# Nanobody binding to a bacterial cupin type-2 domain-containing protein

Target sequence: MKKAELEQVKEFKNSDSCVALEYPLDDKDINAAVIKLDGRYPERGRAVNTDCKEMGYVIEGSGKLVIEDKTVELKKGDVVLIEAGEKYYLEGNLIMFVPCTPAWTPEQHKLVP

Starting nanobody (VHH), numbered sequentially along the chain: QVQLQESGGGLVQAGGSLRLSCAASGSISKYNSMDWDRQAPGKQRELVATIFKDGTADYADSVKGRFTISRDNAKNTVYLQMNSLKPEDTAVYYCNAVKVVGWGNFLQYWGQGTQVTVSS

Backbone model:
């Protein structure tokens, strides 16, 4: 088994609107972060994961997920699953627990129009 | 930190073509993507084309089929070939380099921009 304590988490402020709390589990099959959003991610265009599925559990707040041809409302307690290859953006005031499988890596994450 | 300088902008008639260049002060092969953005007067900046490390590219719907992004890693230069230009393509075009450093965490390095004006 593996455990990461809150004190081991590094907080990365991506922008004024998006902060990631990355948990250092060092596992190739699954990893996770807590994402704090107050605005839009990404700030322009959309994001896509080429390799991993991205699940989001809404801990607090509300917002929307715009994904491919759909707009999906998000509220506290909701779960959403973004498949590999789906182009999306998030907008709102949200705190989300975001596990990914296989593990999220920078190399597979793209920013697209 | 890379420095980027755009060139090749200018005035062109509708239906015409223009090629933009973006010269980098260092290696471009280490960035996750090299992008072209544009900003028309009174509008927000729009991502129009991106080229990734593996050489694949993606485009905004408004330019798909008309614009082609390419790069020459040996010359540390990125290009935007713009064909079948329309008056709505009038904007300042910015080159930028993107480094993904973590979950939701990006570093972006921007050029100064080059003006493209398409007359009807």
């Amino acid at each position: 088994m593996k455990k990461a304590e809150l004190e081991q988490v590094k907080e990365f402020k991506n922008s004024d609107s998006c902060v990631a709390l990355e948990y250092p589990l060092d596992d190739k099959d699954i990893n996770a972060a807590v994402i704090k959003l107050d605005g839009r991610y990404p700030e322009r265009g959309r994001a896509v994961n080429t390799d991993c599925k991205e699940m989001g559990y809404v801990i607090e707040g509300s917002g929307k997920l715009v994904i491919e041809d759909k707009t999906v409302e998000l509220k506290k307690g909701d779960v959403v699953l973004i498949e590999a290859g789906e182009k999306y953006y998030l907008e709102g005031n949200l705190i989300m627990f975001v596990p990914c499988t296989p593990a999220w890596t920078p190399e597979q994450h793209k920013l697209v129009p | 930190q890379v420095q980027l300088q755009e060139s090749g902008g200018g005035l062109v008639q509708a239906g015409g073509s223009l090629r933009l260049s973006c010269a980098a002060s260092g290696s471009i092969s280490k960035y996750n993507s090299m992008d072209w953005d544009r900003q028309a007067p009174g509008k927000q900046r729009e991502l129009v084309a991106t080229i990734f490390k593996d050489g694949t590219a993606d485009y905004a719907d408004s330019v798909k089929g008309r614009f082609t992004i390419s790069r020459d890693n040996a010359k540390n230069t990125v290009y935007l070939q713009m064909n079948s230009l329309k008056p709505e393509d009038t904007a300042v075009y910015y080159c930028n380099a993107v480094k993904v450093v973590g979950w939701g965490n990006f570093l972006q390095y921007w050029g100064q921009g080059t003006q493209v004006t398409v007359s009807s």

All structures and binding outcomes described here were computed, not measured.

## CDR2 and CDR1

In trial 1, D58Y left the nanobody an equally good binder by prediction. In CDR2, D58 had formed a salt bridge with target K87 and rested against target P113. The tyrosine lay against target K87 and V112 instead, and binder T50 also reached V112. The new packing may have offset the lost charge pair, and the starting design remained the parent sequence.

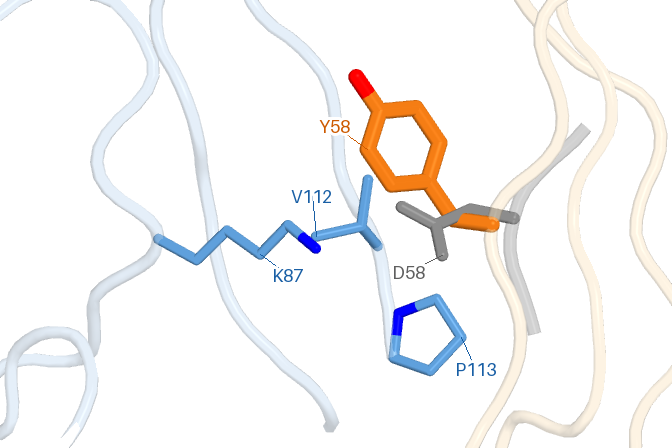
D58Y with target K87, V112 and P113, showing the old side chain in gray, the new one in orange and target residues in blue. Each close-up shows one of several predicted models, with close polar atoms joined by dashes; some don't hold up in repeat predictions, and the text doesn't count them.

The effect of N32T on predicted binding in trial 2 was neutral. This CDR1 asparagine only grazed target P106, and threonine only grazed target H109. Neither small polar side chain appeared to contribute much, and the substitution was not kept.

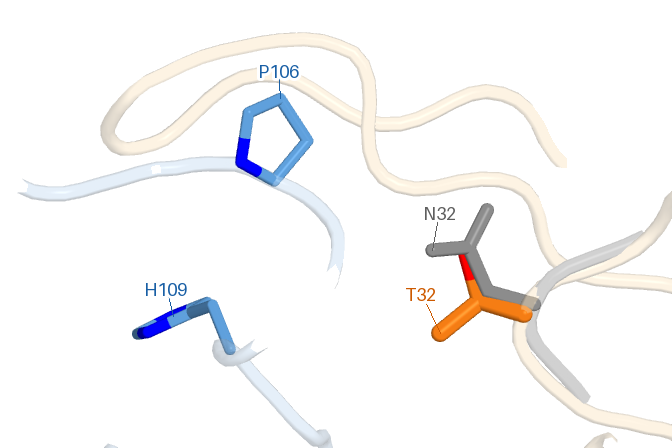
N32T with target P106 and H109.

Trial 3 concerned F52V, which did not change modelled binding. The CDR2 phenylalanine had covered target K110 and V112, whereas the smaller valine reached only K110. Binder T50 took up contact with V112, and binder D58 left target P113 and gained a salt bridge with K110. These neighbours may have compensated for the missing ring. F52 was retained.

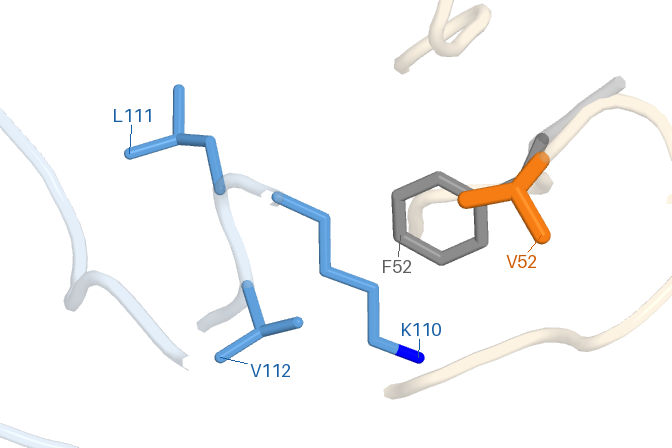
F52V with target K110, L111 and V112.

The D58T variant of trial 4 was predicted to bind on par with the parent sequence. Threonine gave up the salt bridge to target K87, stayed against P113 and added V112. In CDR3, binder W103 gained a hydrogen bond to target E22, and binder N105 gained one to the backbone of target K13. As with tyrosine, the K87 charge pair seemed replaceable, though D58 stayed in place.

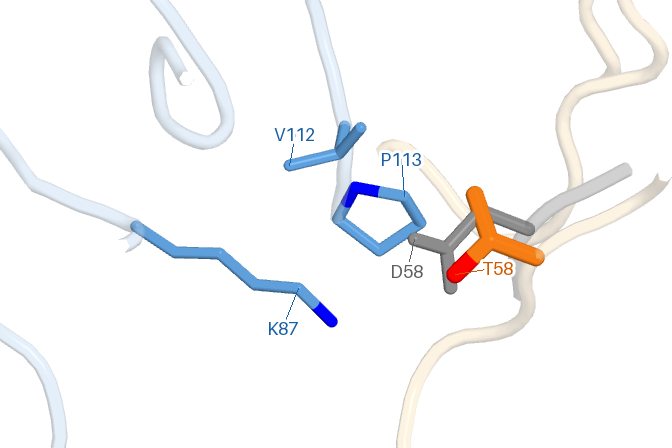
D58T with target K87, V112 and P113.

## CDR3 and the nearby CDR1 loop

In trial 5, G102S gave a binder of about the same predicted strength. This CDR3 glycine had only brushed target E22 and W104, while serine settled against target F12. The loop apparently had room for a small side chain but gained nothing overall from it, so glycine was kept.

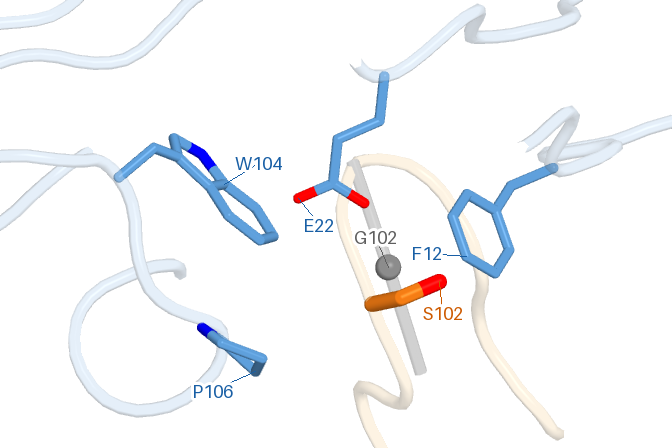
G102S with target F12, E22, W104 and P106.

Judged against the parent sequence, the effect of N105E in trial 6 was an improvement in predicted binding. The CDR3 asparagine had lain against target F12 and N14. Glutamate stayed against N14 and added a backbone hydrogen bond to it, while binder W103 picked up contact with F12 and a hydrogen bond to target E22. The new charge formed no salt bridge, so the gain may have come from a better-seated loop. N105E was carried forward into the parent sequence.

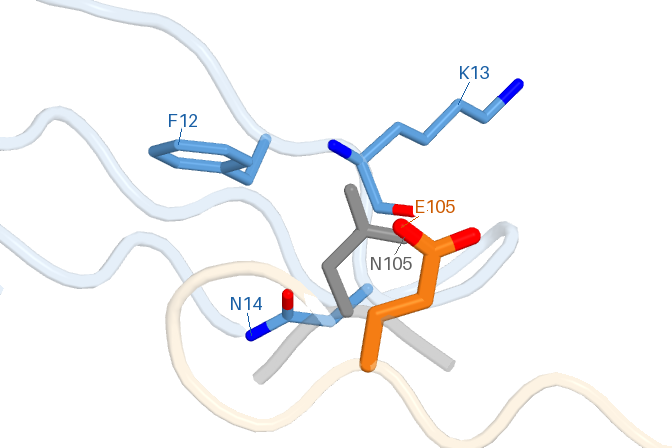
N105E with target F12, K13 and N14.

Trial 7 turned to N32F, which hurt predicted binding. Where asparagine had scarcely met target P106, the ring pressed against target E107 and K110. Other contacts appeared too, including a salt bridge from binder D54 to K110. In CDR3, however, V100 lost target H109, and W103 and G104 lost their backbone hydrogen bonds to target N14 and Y41, respectively. Since threonine had been tolerated here, the bulkier ring plausibly bought its contacts by unsettling CDR3. It was discarded.

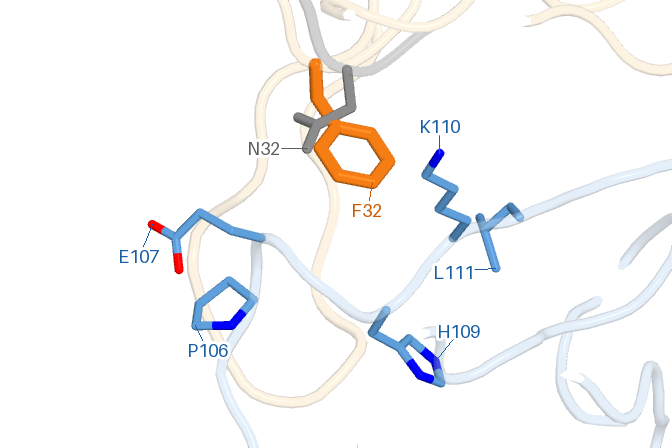
N32F with target P106, E107, H109, K110 and L111.

For the E105L variant in trial 8, computed binding was level with that of the parent sequence. Leucine still lay against target N14, although the backbone hydrogen bonds to N14 from both binder position 105 and binder W103 were gone. This suggested that neither the negative charge nor those bonds were essential, and left the reason for the earlier gain from N105E uncertain. E105 was retained.

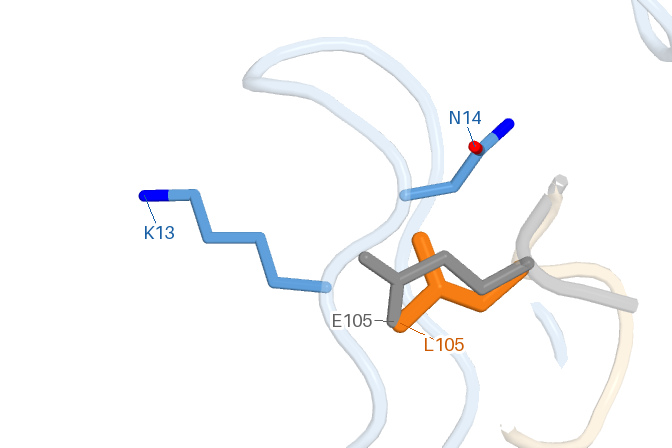
E105L with target K13 and N14.

In trial 9, W103F left the nanobody a weaker predicted binder. The CDR3 tryptophan had filled a broad site formed by target F12, A20, E22, N31, A32, A33, C100 and W104, with a hydrogen bond to E22 and a backbone hydrogen bond to N14. Phenylalanine reached only target A33, I35, C100 and W104 and made neither bond. Binder G104 and E105 picked up contacts with target N14 and F12, respectively, but the smaller ring, which lacks the indole NH, probably filled the site too poorly. Tryptophan stayed.

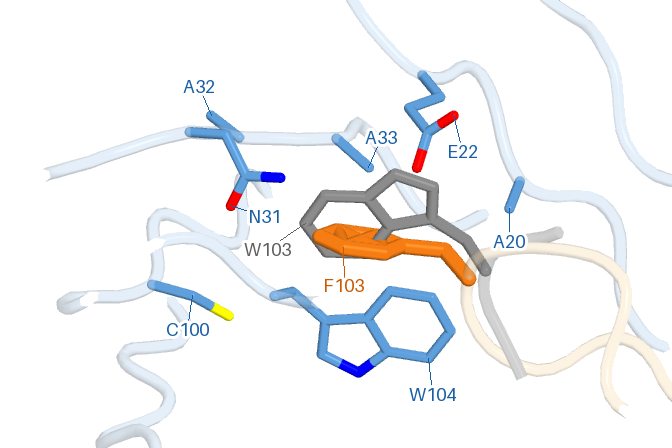
W103F with target A20, E22, N31, A32, A33, C100 and W104.

The effect of V101G in trial 10 was an improvement in modelled binding. This CDR3 valine had made only a glancing contact with target P106, and glycine was similarly peripheral to target W104 and P106. Next door, binder V100 gained packing against target W104, while binder W103 lost its contact with target F12 and its hydrogen bond to E22. The contacts did not clearly explain the gain, though removing a branched side chain may have let the loop adopt a more favourable shape. V101G joined N105E in the parent sequence.

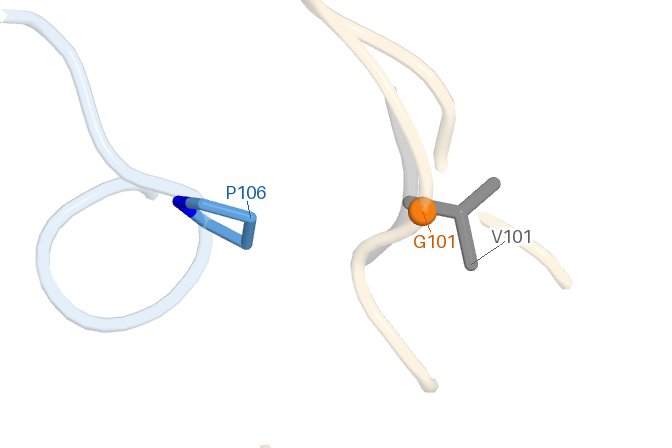
V101G with target P106.

## Around target K110 and Y41

Trial 11 examined F52D, which made no clear difference to predicted binding. Aspartate lost the phenylalanine's contact with target V112 but stayed against K110 and formed a salt bridge with it. Binder T50 and D58 both reached V112, with D58 leaving target P113, and binder N32 hydrogen-bonded to the backbone of target P106. Position 52 thus accepted aromatic, small aliphatic and acidic residues, perhaps because a lysine offers both a nonpolar stem and a charged tip. F52 was again retained.

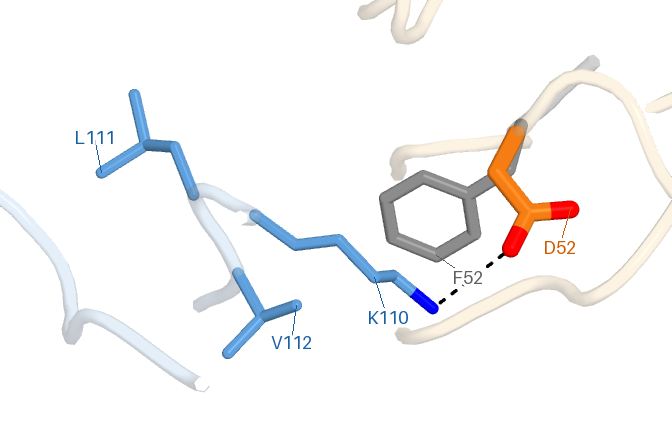
F52D with target K110, L111 and V112.

The G104L variant of trial 12 was predicted to bind more weakly than the parent sequence. The CDR3 glycine had made a backbone hydrogen bond to target Y41. Leucine traded this for side-chain contacts with target C18, A20, I35 and Y41, and binder W103 regained its interactions with target F12 and E22. However, both W103 and E105 of the binder lost their backbone hydrogen bonds to target N14. The added bulk probably pushed the loop out of its preferred path, and glycine was kept.

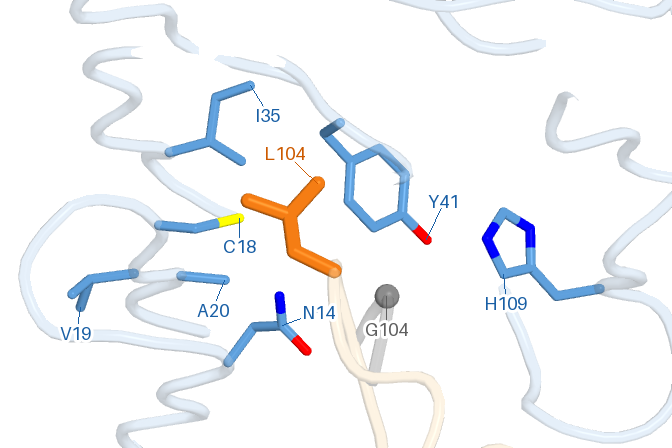
G104L with target N14, C18, V19, A20, I35, Y41 and H109.

In trial 13, F106D left the nanobody a far weaker binder by prediction. This CDR3 phenylalanine had nestled among target P42, A47, H109, K110 and L111. Aspartate made only a hydrogen bond to H109, and binder V100 lost target W104. Renewed interactions of binder W103 with target F12 and E22 did not make up for this. A short, charged side chain was probably unsuited to a site that had enclosed a nonpolar ring, and the substitution was dropped.

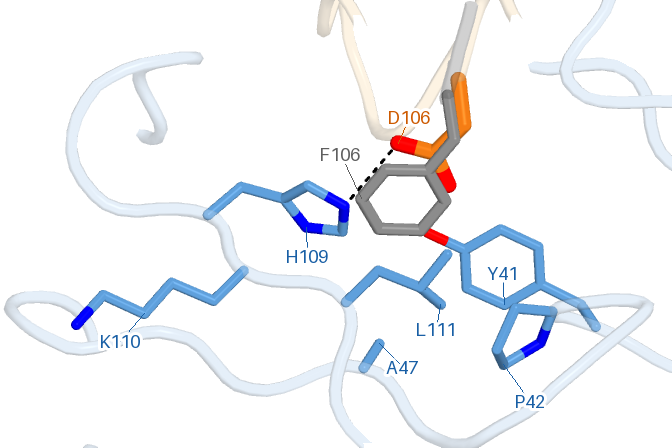
F106D with target Y41, P42, A47, H109, K110 and L111.

The effect of F106R in trial 14 was a large reduction in predicted binding. Of the ring's former partners, arginine kept only target L111. Binder L47 lost L111, and binder V100 lost target W104 and H109, although D54 and T56 in CDR2 gained polar interactions with target K110. With either charge faring badly, the likely cause was the loss of nonpolar filling at this site. F106 stayed in the parent sequence.

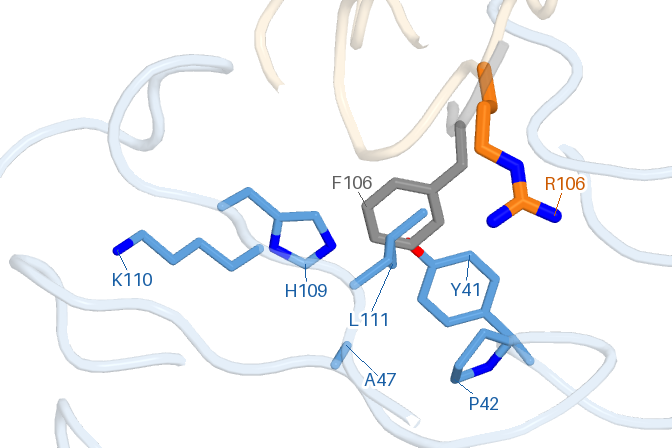
F106R with target Y41, P42, A47, H109, K110 and L111.

## Along the target's C-terminal segment

Trial 15 dealt with D35W, which severely hurt modelled binding. This CDR1 aspartate had formed a salt bridge with target R44 in the starting design, but by now only skimmed R44 and L111. Tryptophan lay across target L111, V112 and P113, while binder framework residue L47 lost L111 and V112. The large ring seemed to compete with L47 for a surface that was already covered, and it also removed a negative charge near R44. It was not kept.

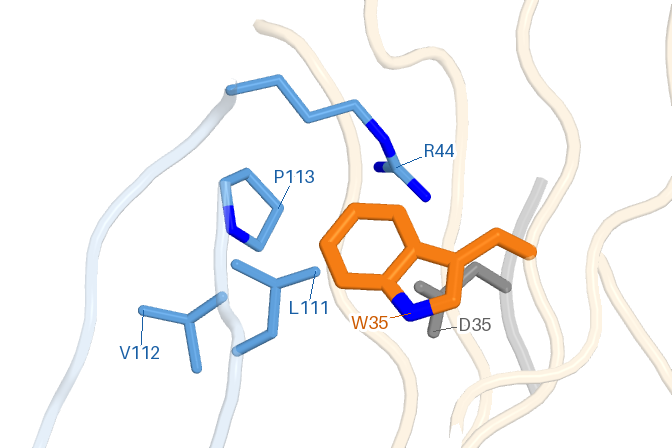
D35W with target R44, L111, V112 and P113.

For the F106I variant in trial 16, predicted binding was weaker than that of the parent sequence. Isoleucine, like arginine, retained only target L111 from the ring's contacts. Binder L47 shifted from target L111 to R44, binder V100 lost target W104, and binder G104 lost its backbone hydrogen bond to target Y41. The penalty was smaller than with either charged residue, suggesting that hydrophobicity helped but that the site also called for the size and flat shape of the ring. Phenylalanine was retained.

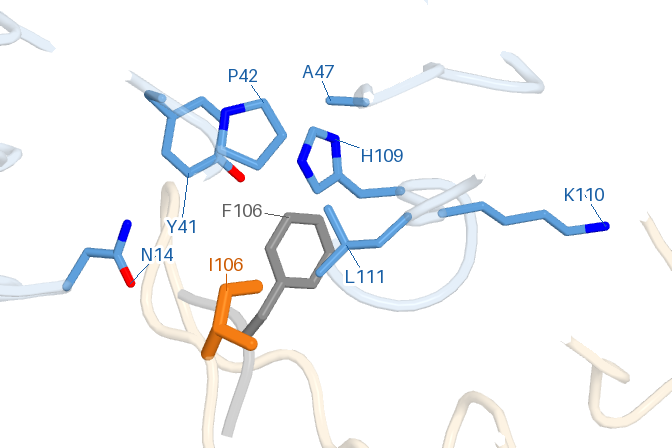
F106I with target N14, Y41, P42, A47, H109, K110 and L111.

In trial 17, Y59Q left predicted binding essentially unchanged. Tyrosine and glutamine at this CDR2 position each made only faint contact with target P113, consistent with a position at the margin of the interface. The parent sequence stayed as it was.

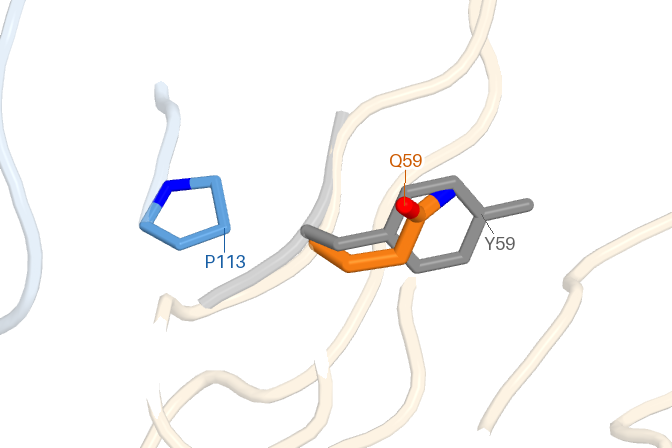
Y59Q with target P113.

## The interface as a whole

The best design carried V101G+N105E. It was predicted to bind far better than the starting nanobody, and its interface was modelled with confidence.

Final sequence: QVQLQESGGGLVQAGGSLRLSCAASGSISKYNSMDWDRQAPGKQRELVATIFKDGTADYADSVKGRFTISRDNAKNTVYLQMNSLKPEDTAVYYCNAVKVGGWGEFLQYWGQGTQVTVSS

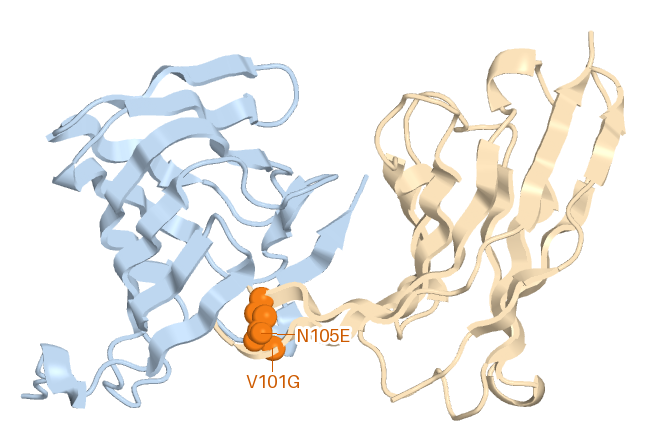
The final complex, with the target in pale blue, the binder in pale orange and the side chains that differ from the start as orange spheres.

The predictions favoured a binder anchored by two aromatic residues in CDR3. Binder W103 filled the site around target A20, E22, N31 to A33, C100 and W104, where phenylalanine fell short. Binder F106 occupied the site formed by target P42, A47 and H109 to L111, where isoleucine did worse and charged residues did far worse. Around these anchors, the models preferred glycine to valine at binder position 101 and to leucine at 104. At binder position 105, beside target N14, glutamate did better than asparagine, and leucine matched glutamate.

Further support in the final model came from binder V100 against target W104, P106 and H109, from binder L47 against target L111 to P113, and from binder D37, Q108 and W110 around target R44. None of these was substituted, so their requirements remained untested. Binder positions 52, 58, 59 and 102 tolerated the alternatives tried. The predictions argued against bulky side chains at binder positions 32, 35 and 104, where each made new contacts of its own while existing ones were lost.